Interviewer: The target is a cupin from Pseudomonadota: MRRLAPAVLLAVAPLGAALAHGPADHAAPGAEKVTLLQRQPLARAPGTAIQMISVEYAPGQVSIPHRHPGAAFVYVVEGEVVSRLEGGQEVRYRAGQSWYEPPGVPHLVSRNASATRKARMVAVLVHGENEPVLEPLPAR

The starting minibinder is: LKNLSKYFRKKFSKFSDKDLKIALKFVRYYKDEYGFSLKETYEKFAVYEPGLSYEEFKEMIKELLKQ

A model of the two together, with the target as the first chain:
């Protein structure tokens, strides 16, 4: 006779488990942590600057759709990221891999590929010195 | 954006109409669509536009939303 018993896995969470309760951690699109690493005008290309950022994705994190009016160059430092530009396919990038985003091309999918591990990337954004660096796009 | 005052244009003179429209898109998509607070929306915006204070951002958005 087979009996179905509810198996409640009671995991004893370590002291840091409360960090998973943040309302924006992995359920809220756009909650990835973005840190400005440096911003530099380019003297040999007057009117042009770069912005280098670090982007950290919690497990399961997705960004909102966006585009860069300038160009973006992205390098995966840790973990794996799924990316799709408009007109292209989803591509999974692992640590050590990189991609290019042409000026103005919508970045429609950018997410951590792992439900259990964080991912981190560095991006170099090229833009006019007083030009917007990122434009959010509709989620609908 | 043609109804912005001369005071506003002088105070935020480094912001083109394109810049102002993008600031509104941060509010529209982060705050209104994804439920971010205005403070959290500012923090996302400020990564890309250093040098604007939260108080200045609040004033900018308040005036832009009147348009």
């Amino acid at each position: 006779m087979r009996r179905l018993a509810p198996a409640v896995l009671l995991a004893v969470a370590p002291l840091g488990a409360a960090l998973a309760h943040g309302p924006a951690d992995h359920a809220a699109p756009g909650a990835e942590k973005v840190t400005l690493l440096q911003r530099q005008p380019l003297a040999r290309a007057p009117g042009t600057a770069i912005q280098m950022i670090s982007v950290e994705y919690a497990p399961g994190q997705v960004s909102i759709p966006h585009r860069h009016p300038g160009a973006a160059f992205v390098y995966v430092v840790e973990g794996e990221v799924v990316s799709r530009l408009e007109g292209g396919q989803e591509v999974r990038y692992r640590a050590g891999q990189s991609w290019y985003e042409p000026p103005g091309v919508p970045h429609l999918v950018s997410r951590n590929a792992s439900a259990t591990r964080k991912a981190r990337m560095v991006a170099v954004l090229v833009h006019g010195e007083n030009e917007p660096v990122l434009e959010p796009l509709p989620a609908r | 954006l043609k109804n912005l005052s001369k005071y506003f244009r002088k105070k935020f003179s480094k912001f083109s109409d394109k810049d102002l429209k993008i600031a509104l898109k941060f509010v529209r998509y982060y705050k209104d669509e994804y439920g971010f607070s205005l403070k959290e929306t500012y923090e996302k915006f400020a990564v890309y536009e250093p040098g604007l204070s939260y108080e200045e951002f609040k004033e900018m958005i308040k005036e832009l939303l009147k348009q």

Designer: Every structure and outcome here is a computed prediction, with nothing measured in a lab.

Interviewer: Binder I22 rests against target P132 and E135, and binder K25 forms a salt bridge with E135. Does I22H/K25V help, hurt or do neither?

Designer: It hurts predicted binding, so the start remains our reference, the design each variant is built on and compared with. H22 keeps both contacts, while V25 trades the salt bridge for packing on target P136. Neither mutation can be blamed alone.

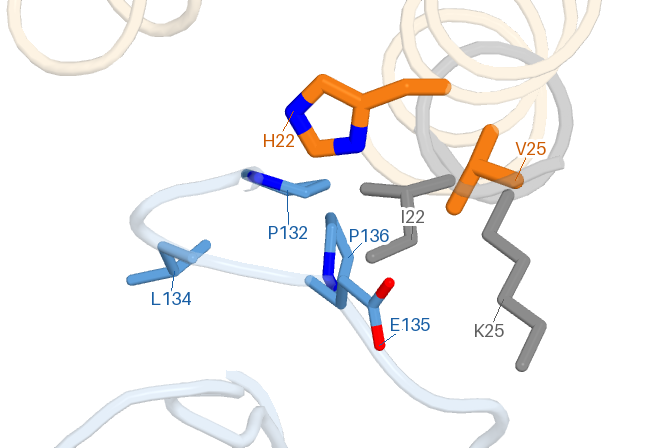
I22H/K25V beside target P132, L134, E135 and P136, with old side chains gray, new ones orange and target residues blue. In every panel, a dashed line is a polar contact in that particular model; the discussion ignores those that don't recur across predictions.

Interviewer: Binder Y30 touches target G30 and I64, and binder P50 touches target R39. Is binding worse or better with Y30W/P50W?

Designer: Far worse, as predicted. No reliable bound arrangement emerges, so contacts cannot explain it. One or both tryptophans may be too bulky.

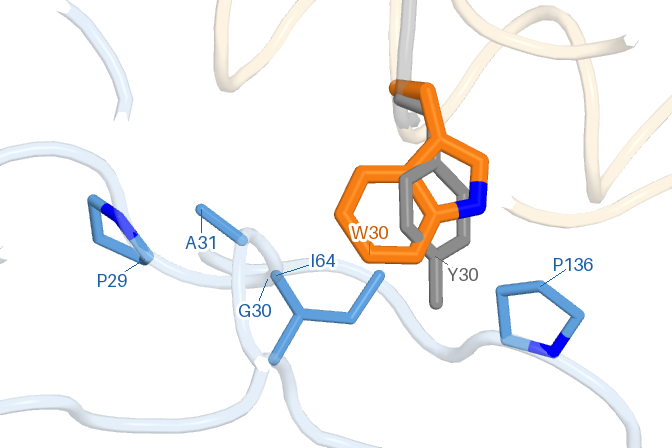
Y30W, laid onto the earlier design's pose, near target P29, G30, I64 and P136.

Interviewer: Binder F26 lies against target L134 and P136, and binder Y48 against target V133 and L134. Will the target be bound less tightly after F26N/Y48N?

Designer: Yes, much less tightly in the prediction, which cannot place the binder with confidence. Two small polar side chains probably cannot cover the hydrophobic stretch that the rings cover.

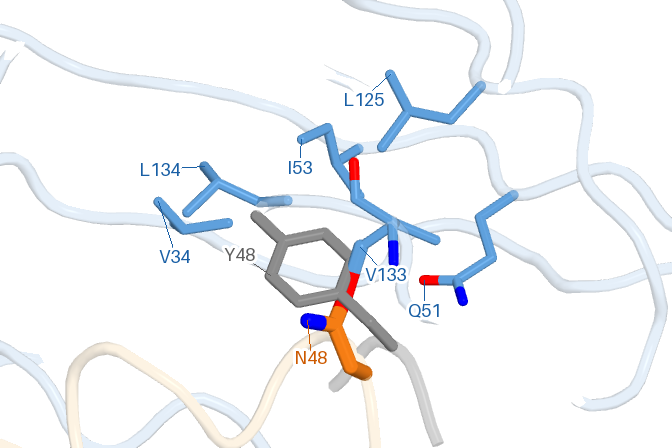
Y48N among target V34, I53, L125, V133 and L134.

Interviewer: Back to the binder ring beside target G30 and I64: does Y30V make the binder stickier?

Designer: No, it is predicted to be less sticky. V30 only grazes target I64 and P136, binder K44 loses its hydrogen bond to target E32, and binder V47 leaves target V34. Valine seems too short to keep the binder seated.

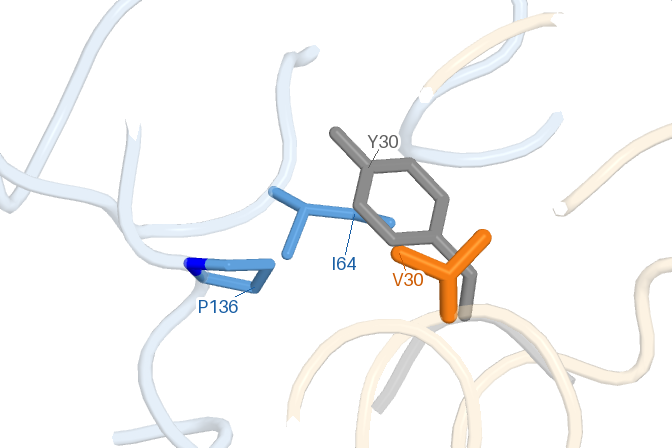
Y30V, with the old binder laid onto the new pose, near target I64 and P136.

Interviewer: D19, in the binder's second helix, hardly reaches target N130, E131 and P132. Would D19Q make binding worse or better?

Designer: Better, by prediction, and this becomes the reference. Q19 packs against all three, while binder S16 and E49 gain hydrogen bonds to the target backbone at N130 and V133. A longer, uncharged side chain probably suits the neighborhood of acidic E131.

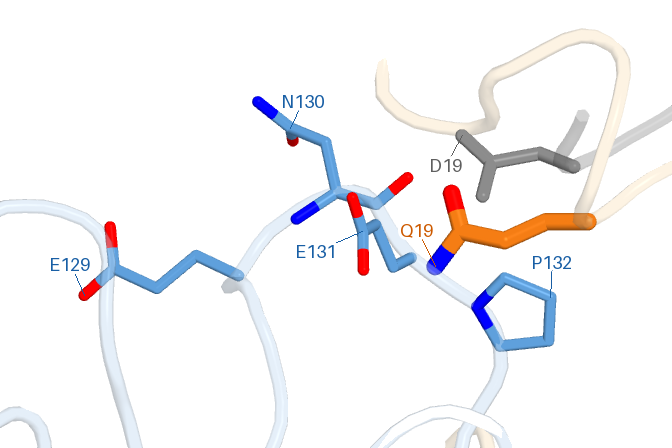
D19Q beside target E129, N130, E131 and P132.

Interviewer: Binder Y29, on the same helix, covers target P136, L137 and P138. Does the Y29V variant hold on as well as before?

Designer: Yes, and it is expected to hold better, so Y29V joins the reference. V29 keeps both prolines, and binder S16, K25 and E33 gain packing on target N130, P136 and P138, respectively. The smaller side chain may let the helix settle against this loop.

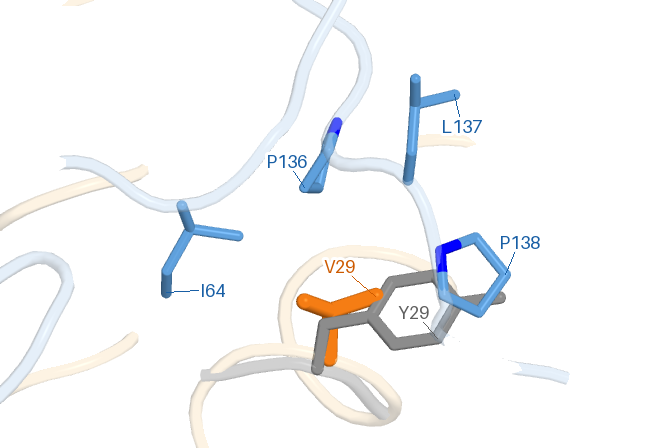
Y29V near target I64, P136, L137 and P138.

Interviewer: Binder Y34 contacts target P29 and I64, and binder E49 hydrogen-bonds to the backbone of target V133. How does Y34L/E49V rate?

Designer: It hurts predicted binding badly. L34 keeps only I64, V49 makes no lasting contact, and binder S16 and K44 lose their bonds to target N130 and E32. Lost ring packing, lost hydrogen bonds or both could be responsible.

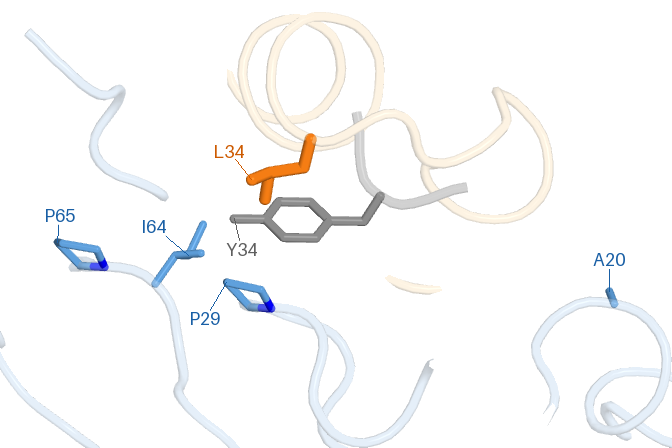
Y34L near target A20, P29, I64 and P65.

Interviewer: S16, in a binder loop, bonds to the backbone of target N130. Changing it along with Y34, is binding worse or better with S16T/Y34M?

Designer: The prediction is far worse. M34 still reaches target P29 and I64, but T16 has no steady contact. Like the previous variant, this one loses both the tyrosine and the N130 bond, so either may matter.

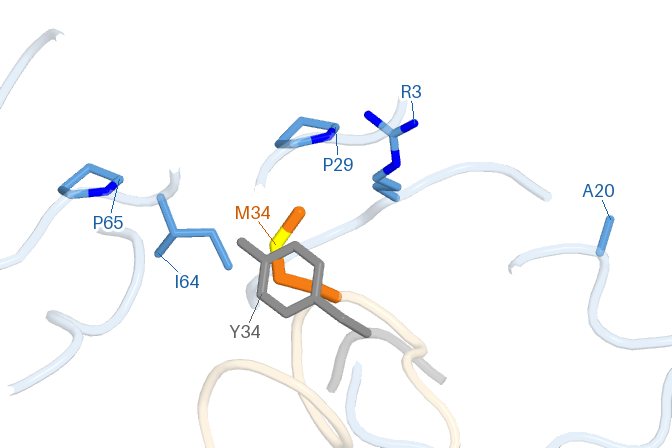
Y34M near target R3, A20, P29, I64 and P65.

Interviewer: Binder I22 sits against target P132 and E135, and binder F26 against target L134 and P136. Will the target be bound less tightly after I22N/F26W?

Designer: No, more tightly as modelled, and both mutations enter the reference. Each new residue keeps the old packing and adds a hydrogen bond to the L134 backbone. That plausibly explains the pair's gain, which comes even as binder K25 loses its salt bridge.

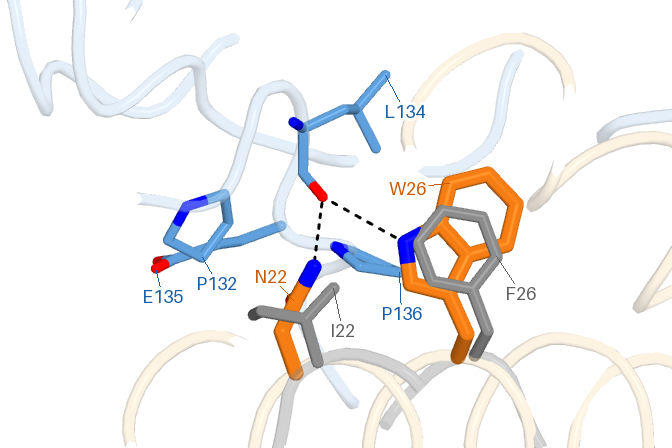
I22N/F26W beside target P132, L134, E135 and P136.

Interviewer: V47, in the binder's third helix, touches target V34 and L36, and its backbone bonds to target Q51. Binder E49 now bonds to the backbone of target V133 and L134. Does V47N/E49W make the binder stickier?

Designer: No, less sticky in the prediction. N47 still meets V34 and bonds to its backbone, but loses L36 and Q51, while W49 merely brushes target R39. One new hydrogen bond apparently cannot repay those losses.

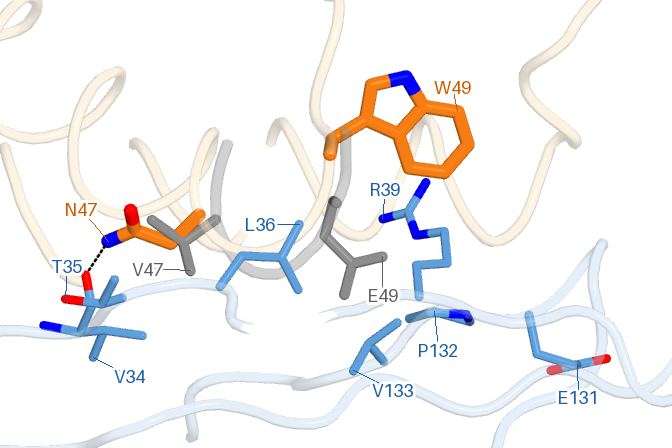
V47N/E49W near target V34, L36, R39, P132 and V133.

Interviewer: Binder N22 bonds to target L134, and binder P50 leans on target R39. Would N22R/P50Y make binding worse or better?

Designer: Far worse, as computed, with no trustworthy pose to inspect. Both variants with a large ring at position 50 fare badly, which suggests crowding, but each carries a second mutation.

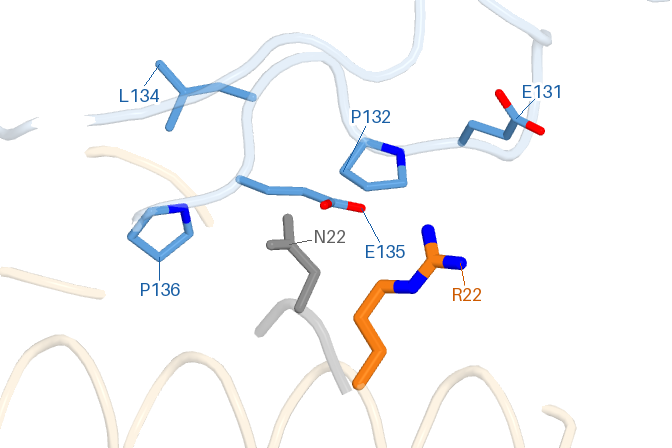
N22R near target E131, P132, L134 and E135.

Interviewer: Binder E33 touches target P138 and bonds to the backbone of target A139. Does the E33V variant still hold on as well?

Designer: Yes, about as well by prediction, and the reference stays. V33 has no stable contact, and binder V29 loses P138, so this edge of the interface seems to contribute little.

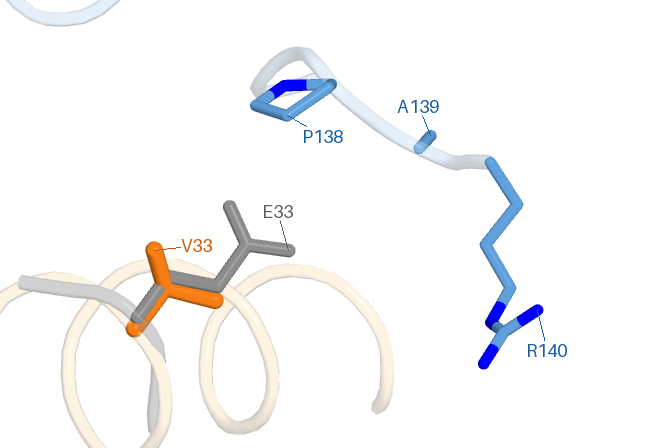
E33V beside target P138, A139 and R140.

Interviewer: Binder Q19 packs along target N130 to P132 and now bonds to the backbone of target E129 and E131. Is Q19M helpful, harmful or neutral?

Designer: Neutral for predicted binding. M19 keeps the packing without the hydrogen bonds, and binder E49 loses some contacts. Glutamine's advantage over aspartate therefore probably lies in reach or the absence of charge.

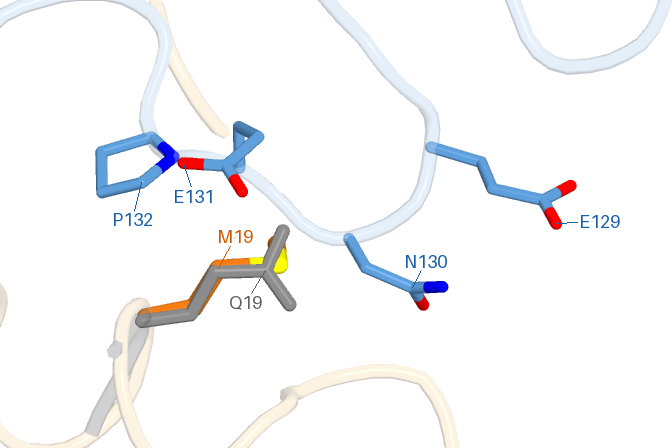
Q19M beside target E129, N130, E131 and P132.

Interviewer: In the binder's loops, G35 skims target H21 and P50 meets target R39. Is binding worse or better with G35Q/P50Q?

Designer: Neither; the prediction is about unchanged. Q35 still skims H21, and Q50 lightly touches target L36, R39 and Q51. The proline's packing appears dispensable.

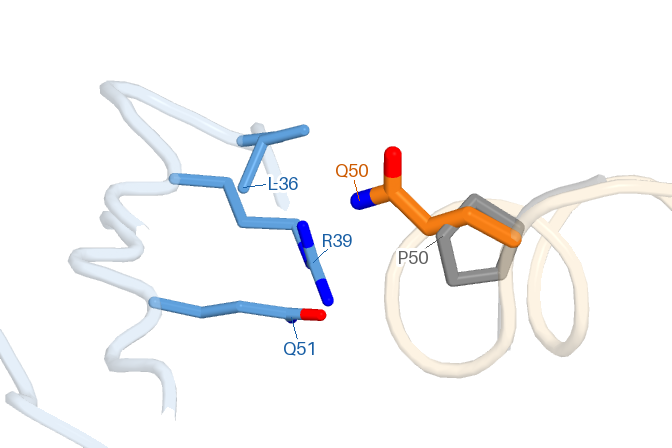
P50Q near target L36, R39 and Q51.

Interviewer: Binder K25 now lies on target P136, close to the like charge of target R67. Will the target be bound less tightly after K25L?

Designer: No, about equally tightly as modelled. Leucine removes the charge and packs against target P136 and P138, so any repulsion from R67 is probably mild.

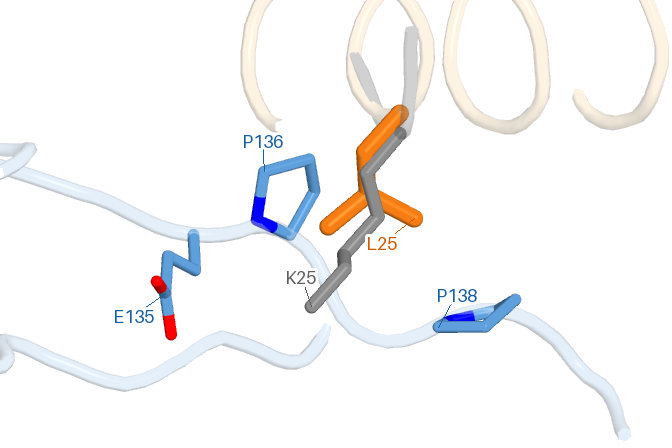
K25L beside target E135, P136 and P138.

Interviewer: Binder E33 meets target P138 and A139, while binder loop residue F36 covers target H21, P29, G30 and A31. Does E33Q/F36L make the binder stickier?

Designer: No, it is expected to be about equally sticky. Q33 keeps the bond to A139, while L36 only grazes P29 and G30. The phenylalanine seems less important than its broad contact suggests.

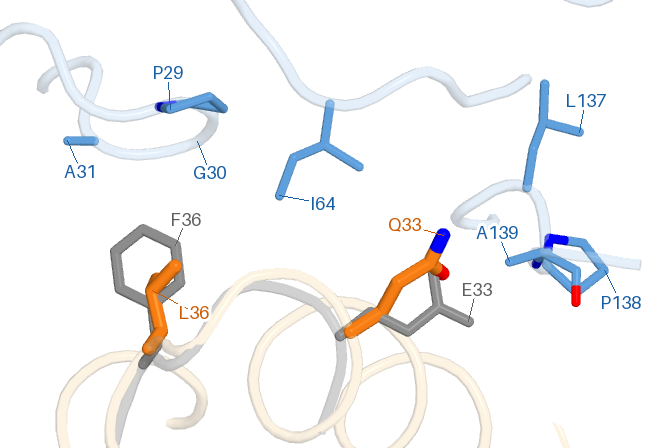
E33Q/F36L near target P29, G30, A31, P138 and A139.

Interviewer: Binder K44 touches target V34 and bonds to the backbone of target G30 and E32, and binder G35 sits near target H21. Would G35D/K44R make binding worse or better?

Designer: Neither, in the prediction. R44 keeps both bonds and adds one to target A31, while D35 has no steady partner and binder F36 loses target P29. Either long, basic side chain seems able to serve this backbone.

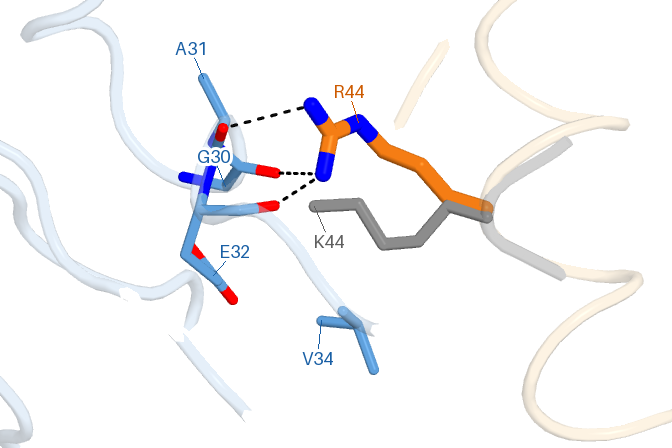
K44R beside target G30, A31, E32 and V34.

Interviewer: Changing only that binder glycine near target H21, does the G35S variant hold on as well as before?

Designer: Yes, about as well, as computed. S35 makes no persistent contact, which fits a position on the fringe of the interface.

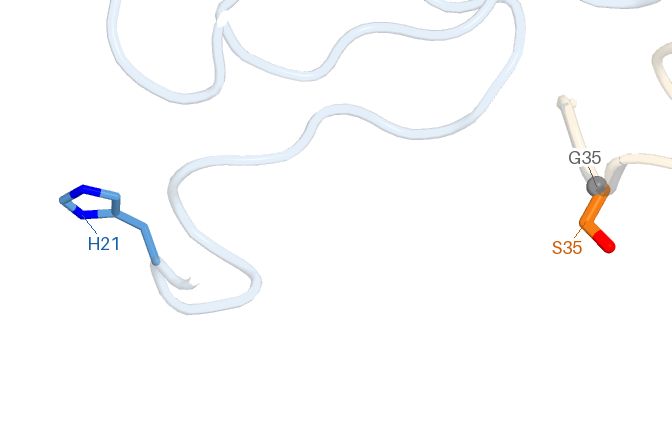
G35S near target H21.

Interviewer: Which design comes out best overall?

Designer: The reference carrying D19Q/I22N/F26W/Y29V, whose predicted binding is far better than the start's and whose interface is confidently modelled: LKNLSKYFRKKFSKFSDKQLKNALKWVRVYKDEYGFSLKETYEKFAVYEPGLSYEEFKEMIKELLKQ

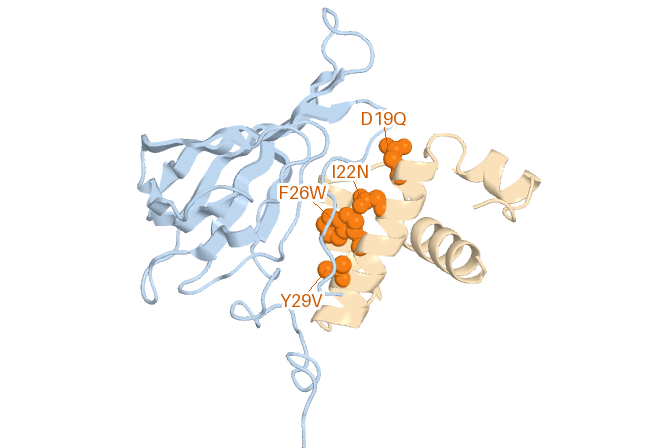
The whole final complex, with the target pale blue, the binder pale orange and side chains that differ from the start as orange spheres.

Interviewer: What does this target want from a binder?

Designer: The predictions favor packing along the target loop from E129 to P138, together with hydrogen bonds to its backbone. On the binder, that means a long, uncharged glutamine or methionine at 19, asparagine at 22 paired with tryptophan at 26, and a compact valine at 29. They also favor keeping Y30 against target I64. Binder S16, Y34, V47, Y48 and E49 look worth keeping too, though that evidence comes from paired mutations.

Binder positions 25, 33, 35, 36 and 44 tolerate the substitutions seen in the neutral variants, and 50 accepts glutamine. The predictions disfavor aspartate at 19 and valine at 30. With less certainty about which mutation is responsible, they also disfavor small polar residues at 26 and 48, and large aromatic rings at 49 or 50.